Scientist: How does a binder grip a surface that mixes acidic side chains, exposed loop backbone and a tryptophan? The target is secondary thiamine-phosphate synthase enzyme: MQITLETEQRLTTVDLTDRVADAVSSDIDRGLCTVFVAHTTAAVLLQEDEARLRTDLEDFFAALVPDEGHAHDQLDGNADSHLRASIIGPSVTIPVENGSLAMGTWQSVLLAEFDGPRTRTVSVTTVRDEAE

The starting minibinder is: NNPNPFPSPEEEERARQAALVALRGMIAFLEAVGDPSLRSVIDQNRELLELAERGIFDKHVEKTVKRRVRRFVKIARRFQ

A model of the two together, with the target as the first chain:
Amino acid sequence: MQITLETEQRLTTVDLTDRVADAVSSDIDRGLCTVFVAHTTAAVLLQEDEARLRTDLEDFFAALVPDEGHAHDQLDGNADSHLRASIIGPSVTIPVENGSLAMGTWQSVLLAEFDGPRTRTVSVTTVRDEAE
Amino acid sequence: NNPNPFPSPEEEERARQAALVALRGMIAFLEAVGDPSLRSVIDQNRELLELAERGIFDKHVEKTVKRRVRRFVKIARRFQ
Repeated sequence: MQITLETEQRLTTVDLTDRVADAVSSDIDRGLCTVFVAHTTAAVLLQEDEARLRTDLEDFFAALVPDEGHAHDQLDGNADSHLRASIIGPSVTIPVENGSLAMGTWQSVLLAEFDGPRTRTVSVTTVRDEAE
Repeated sequence: NNPNPFPSPEEEERARQAALVALRGMIAFLEAVGDPSLRSVIDQNRELLELAERGIFDKHVEKTVKRRVRRFVKIARRFQ
């Protein structure tokens, strides 16, 4: 299953929770769901989808890595985007129980965009536990 | 900056009451099923119920409750 989305800002987060949840088959009693972004300048994480926290998170990512002064900028001018993405990583894996994502109350699936605006493709892959 | 307001106190109260009804109904159903795999879902719904009963309720809490309703529908179908 693939999710395609347009990001609208250079550094932003996008909530994919509902789209990921809809991609999981309801007939899976137990399993794993992996959400993966196949891009070097975007990442996937689990975090609370609360507006103030989302702002804090985006500001934090901006502050951790200077926008300029990197060697890769001689090639593409977006080294900061690559570095931010590498800190977080391209995927999360979430348990599936009783046909749904077994996330905590406040967990959401977020795509972190570091080099937008761009079109991003996110894969959602589910595997069943053999003991089903 | 108020990131999660309802447009009015009246709309907030209506949404909070709807959430209370939904959470109580979901918890009652899940407890009646009695399956041990549902314990965490019940506890998570009780957490939201406690917040809503205390008046800790904004658009973020409402969105979270709506996600629990969608998850509940999937779970309930498996125990029909």

Colleague: It has to reconcile charge, hydrogen bonding and nonpolar packing. All structures and binding effects here are computed estimates, untested by experiment.

Scientist: The first round changes the binder's second and third helices with Q44V+L48R+K74V. Q44 grazes target M103 to T105, L48 packs against T105 and W106, and K74 hydrogen-bonds to A21's backbone. What is the expected outcome?

Colleague: Probably much weaker binding, with no reliable pose. Arginine may suit the tryptophan patch poorly, though any of the three could be responsible.

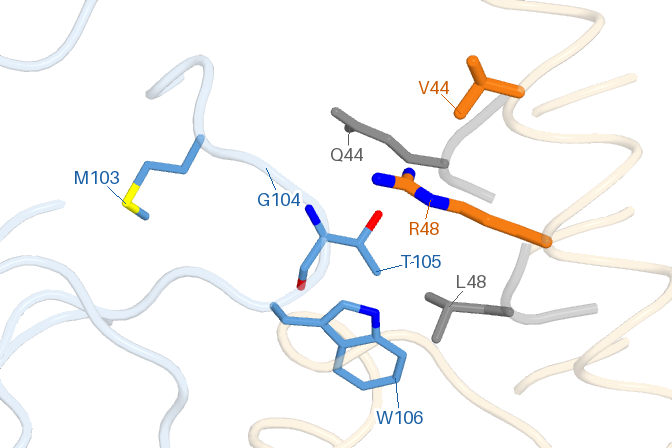
L48R and Q44V overlaid on the earlier pose near M103 to W106, with old side chains gray, new ones orange and target residues blue. These views use one predicted model apiece and draw its polar contacts as dashes; the text counts only contacts that most of the models share.

Scientist: Take K63Y+R67T+R68M+R71Q, on helix three. K63 and R67 pair with target aspartates, while R68 and R71 bond to M103's backbone. Better or worse?

Colleague: Far worse, by prediction, and no pose is convincing. Removing four positive charges plausibly leaves this acidic surface short of partners.

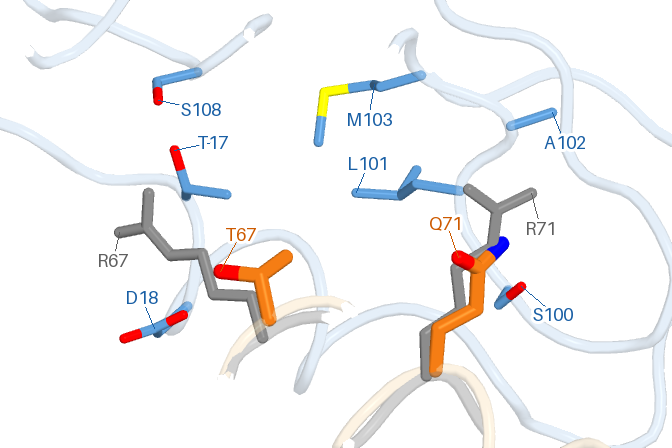
R67T and R71Q overlaid on the earlier pose near target D18, S100 and M103.

Scientist: Suppose we have P7A+T64V+R78H. Loop residue P7 makes no lasting contact, T64 touches target W106, and R78 salt-bridges D29. Is that a poorer binder?

Colleague: No, a better one in the model, and it becomes the running best. V64 keeps the W106 contact, perhaps benefiting from losing a hydroxyl. H78 hydrogen-bonds to D29 and S26's backbone. The credit cannot be divided.

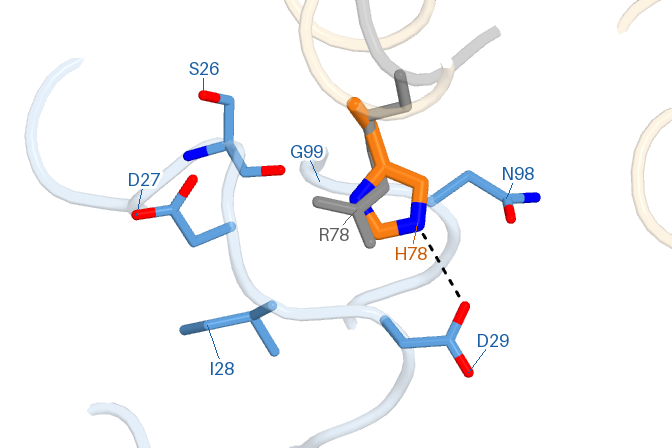
R78H beside target S26, D29 and N98.

Scientist: In L48V+H60Y+V64D+I75E, L48 and V64 start against target W106, H60 bonds to E48, and I75 brushes N98. Does this undermine the running best?

Colleague: Yes, severely, the prediction says, leaving no dependable pose. Aspartate beside the tryptophan ring could be costly, as could extra negative charge generally.

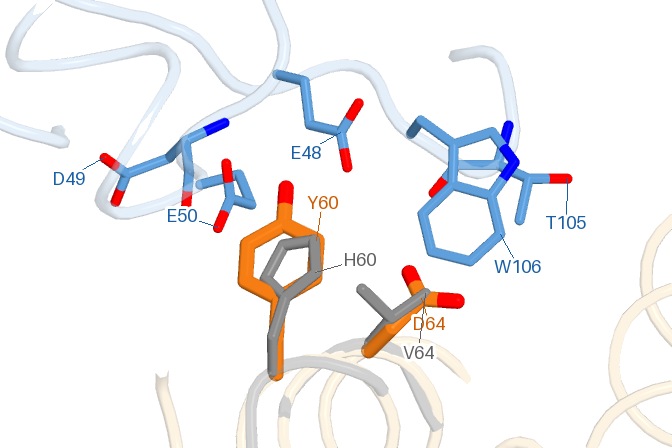
H60Y and V64D overlaid on the earlier pose near target E48 and W106.

Scientist: What is the net effect of S37T+R70M+K74S+F79I? S37 and F79 contact target N98, R70 pairs with D18, and K74 now bonds to V24's backbone.

Colleague: A large predicted loss. S74 reaches G99's backbone, but the other three disengage, probably giving up more than that bond returns.

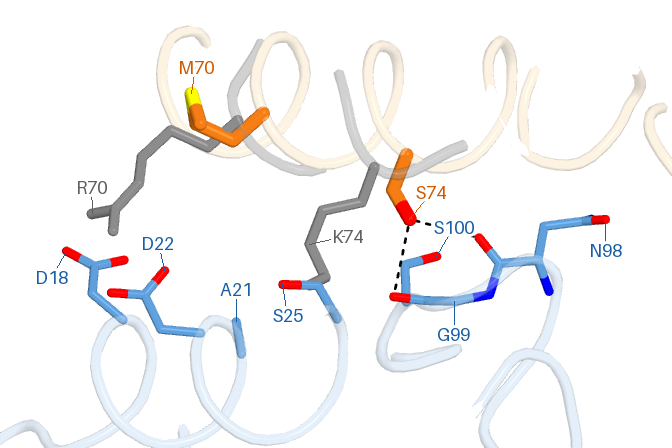
K74S and R70M near target D18 and G99.

Scientist: S37L+R67Y+R77K replaces S37's bond to target N98, R67's salt bridges to D15 and D18, and R77's glancing contact with S26. Is it true that it binds more poorly?

Colleague: Yes, far more poorly in the model, without a trustworthy pose. Tyrosine cannot balance two carboxylates, which may contribute.

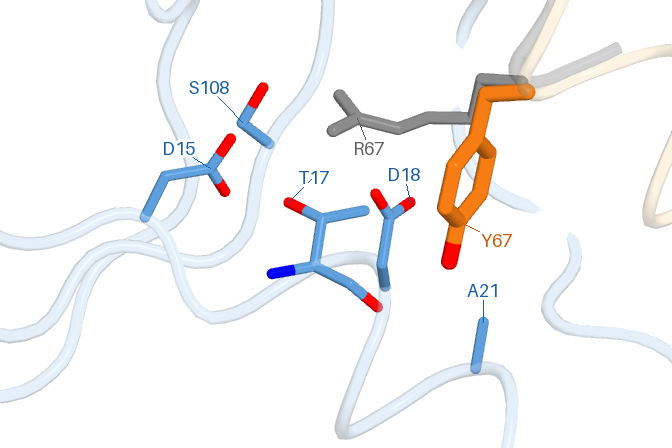
R67Y overlaid on the earlier pose near target D15 and D18.

Scientist: What should I expect from L51I+K63A+R71M? L51 rests on target W106, K63 pairs with D49, and R71 bonds to S100 and the L101 and M103 backbone.

Colleague: Probably diminished binding. I51 still touches W106, but A63 loses contact and M71 merely leans on S100. The missing polar contacts are the likely cost.

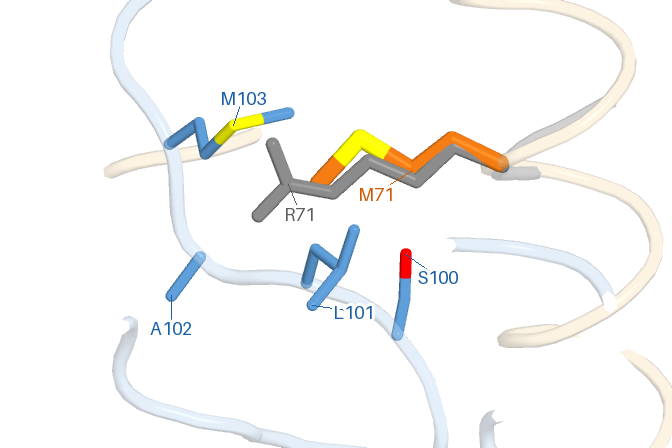
R71M beside target S100 to M103.

Scientist: Is V64M+H78N better or worse? V64 touches target W106, while H78 contacts S26, D29, N98 and G99.

Colleague: Worse, as modelled. M64 stays on W106, and N78 keeps D29 and N98 but loses S26 and G99. Histidine's ring may fit between these loops better, or methionine may be too bulky.

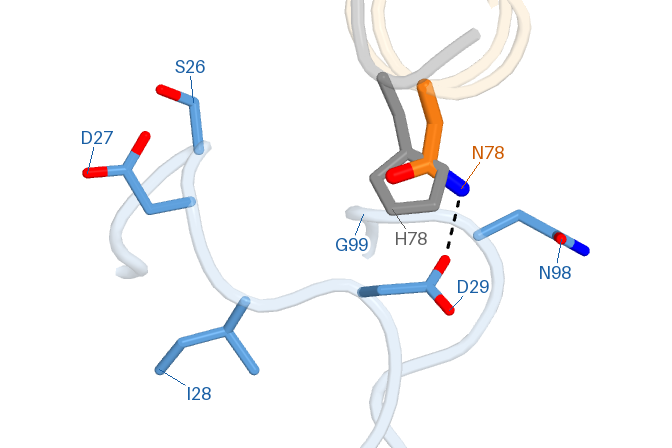
H78N near target S26, D29 and N98.

Scientist: Suppose R70H+K74N replaces the partners of target D18 and V24's backbone. Would binding suffer?

Colleague: Yes, greatly, by prediction. H70 has no lasting contact and N74 only skims N98 to S100. Length and positive charge seem to matter at one or both positions.

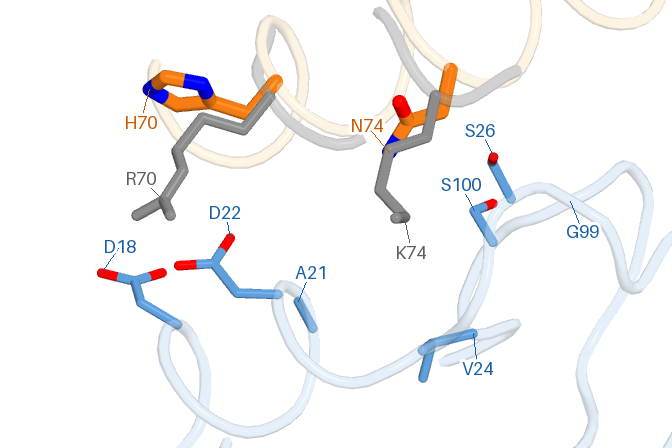
K74N and R70H near target D18 and V24.

Scientist: With L38M+R70N+R71T+K74V, L38 starts against target N98, and the others hold D18, S100 and V24. Does this undercut the running best?

Colleague: Yes, heavily in the model, with no credible pose. Three long, charged donors become short and neutral, probably stripping helix three of its reach.

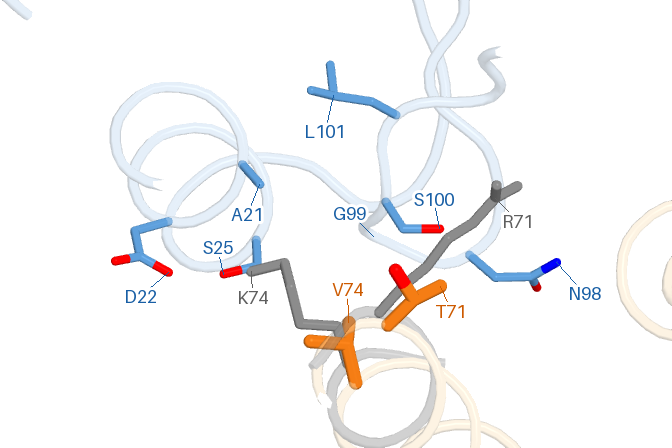
K74V and R71T near target D22, G99 and S100.

Scientist: What is the net effect of N4D+L38V+R70Y? Loop residue N4 bonds to target E50, L38 touches N98, and R70 pairs with D18.

Colleague: A large computed loss. D4 disengages, perhaps repelled by E50, and V38 hardly reaches N98. Y70 hydrogen-bonds to D22, possibly poor compensation for a salt bridge.

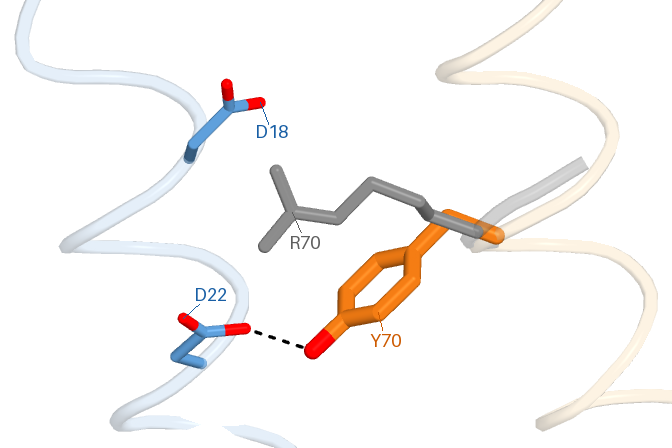
R70Y beside target D18 and D22.

Scientist: Q44E+E47L+L48F+K74D alters three residues around target T105, including E47, which bonds to T105 and W106, plus V24's lysine partner. Am I right to suspect poorer binding?

Colleague: Yes, much poorer is predicted, and the pose is uncertain. Leucine cannot supply E47's hydrogen bonds, and aspartate at 74 may repel nearby target acids.

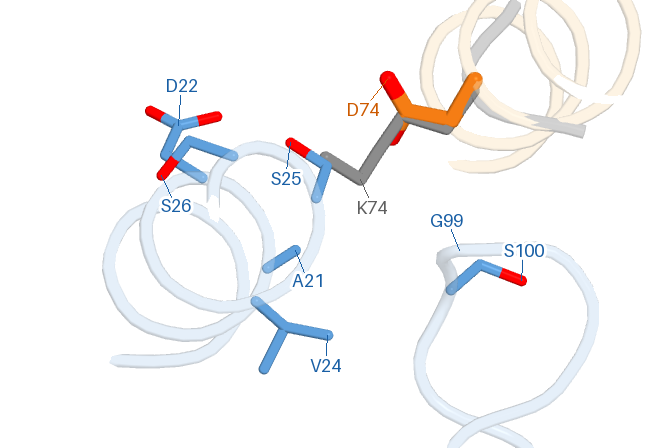
K74D near target D22 and V24.

Scientist: What is expected of N2D+E12Q+R14A+R68Q? Only R68 holds the target steadily, through the M103 and G104 backbone.

Colleague: Probably improved binding, so this is the new running best. None of the new residues makes lasting contact, but binder Q44 picks up M103's backbone. R68 appears dispensable, though the contacts don't explain the gain.

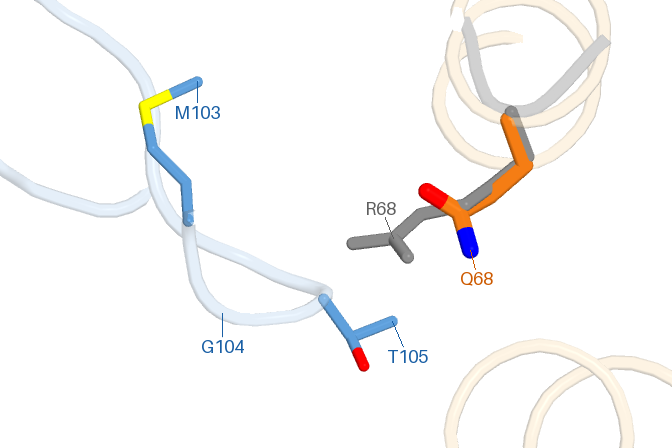
R68Q near target M103 to T105.

Scientist: Is D2Y+R70Q+K74E+F79L better or worse? D2 has no steady partner, and the others contact target D18, V24 and N98.

Colleague: Far worse, as computed. Y2 grazes R52, Q70 and L79 disengage, and E74 only rests against S25. Glutamate cannot donate lysine's backbone hydrogen bond, one plausible cause.

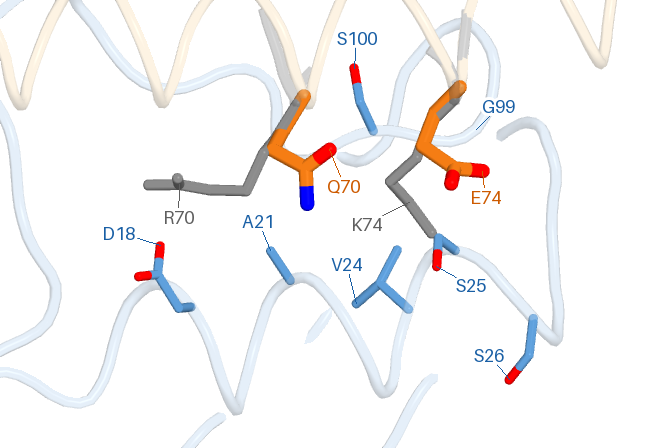
K74E and R70Q near target D18, V24 and S25.

Scientist: Suppose E47R+K74R replaces the hydrogen bonders to target T105, W106 and V24. A poorer binder?

Colleague: Yes, the model finds it poorer. R74 salt-bridges D22 instead of bonding to V24, and R47 barely reaches T105. The new charge pair apparently cannot offset what is lost.

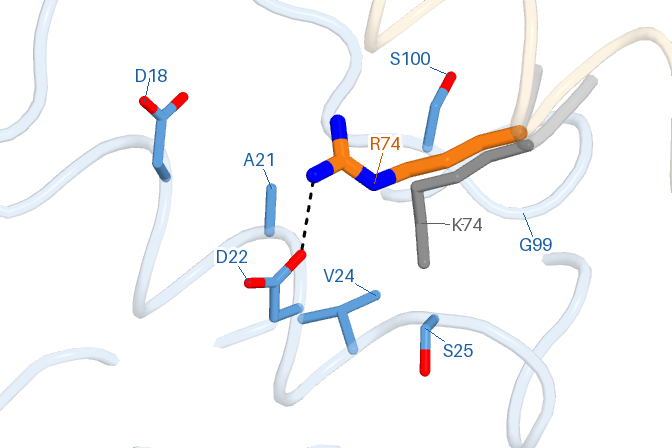
K74R near target A21, D22 and V24.

Scientist: Does P5A+R77K undermine the running best? Loop residue P5 lacks steady contact, and R77 skims target S26.

Colleague: No, it is predicted to build on it, and both changes carry forward. Neither adds a contact itself, but binder D2 now salt-bridges target R52, and R70 packs against D18. Removing proline might let the loop settle differently.

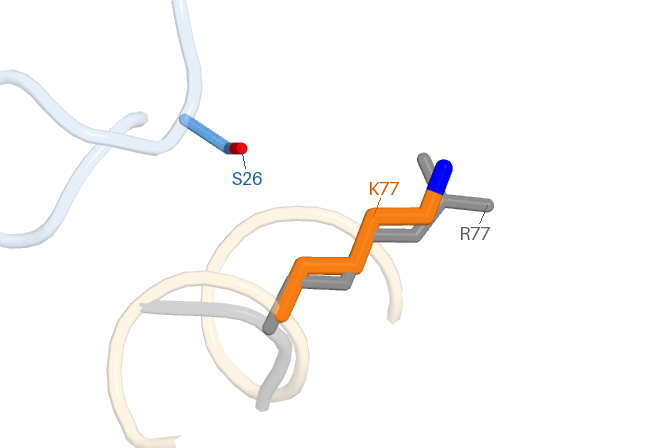
R77K beside target S26.

Scientist: What is the net effect of N4E+F29Y+S37A+H78R? N4 bonds to target E50, F29 has no steady partner, S37 bonds to N98, and H78 to S26 and D29.

Colleague: A predicted loss. E4 reaches A51's backbone but sits close to like-charged E50, and A37 cannot bond to N98. R78 regains the D29 salt bridge while losing S26. Repulsion and lost hydrogen bonds may outweigh the gains.

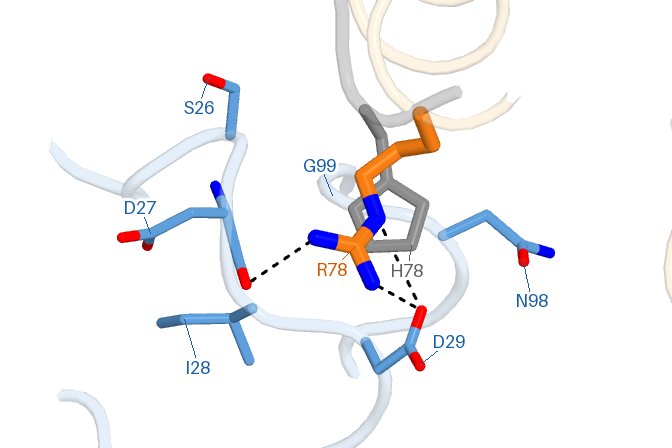
H78R near target S26, D27 and D29.

Scientist: Which design is best overall?

Colleague: The one combining P7A+T64V+R78H, N2D+E12Q+R14A+R68Q and P5A+R77K. It has a confidently modelled interface and is predicted to bind far better than the start: NDPNAFASPEEQEAARQAALVALRGMIAFLEAVGDPSLRSVIDQNRELLELAERGIFDKHVEKVVKRQVRRFVKIAKHFQ

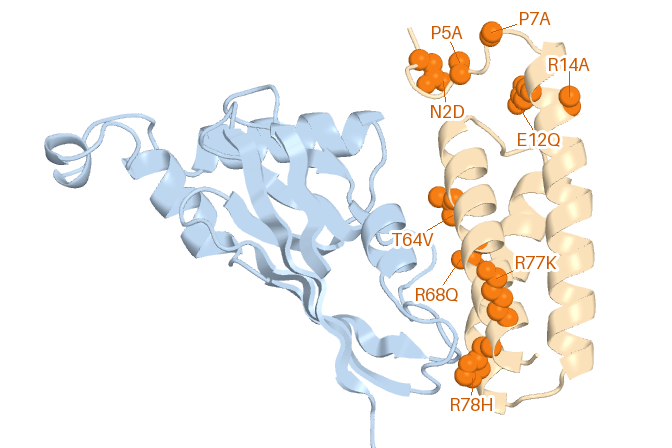
The final complex, with target pale blue, binder pale orange and side chains differing from the start as orange spheres.

Scientist: So what does this target want?

Colleague: The predictions favor long, positive side chains along binder helix three: K63, R67 and R70 for target D49, D15, D18 and D22, with R71 and K74 donating hydrogen bonds to loop backbone. Target W106 suits nonpolar L48, L51 and V64, edged by hydrogen bonds from E47. Binder S37, L38, H78 and F79 surround target N98, with histidine also linking S26 and D29. Binder N4 and H60 offer hydrogen bonds to target E50 and E48, while D2 meets R52.

Since changes always come in groups, individual preferences remain inferences. The models argue against shortening or neutralizing the basic residues at 63, 67, 70, 71 and 74, putting charges in place of the nonpolar residues on W106, placing acids beside target acids, and trading established hydrogen bonds for a new salt bridge.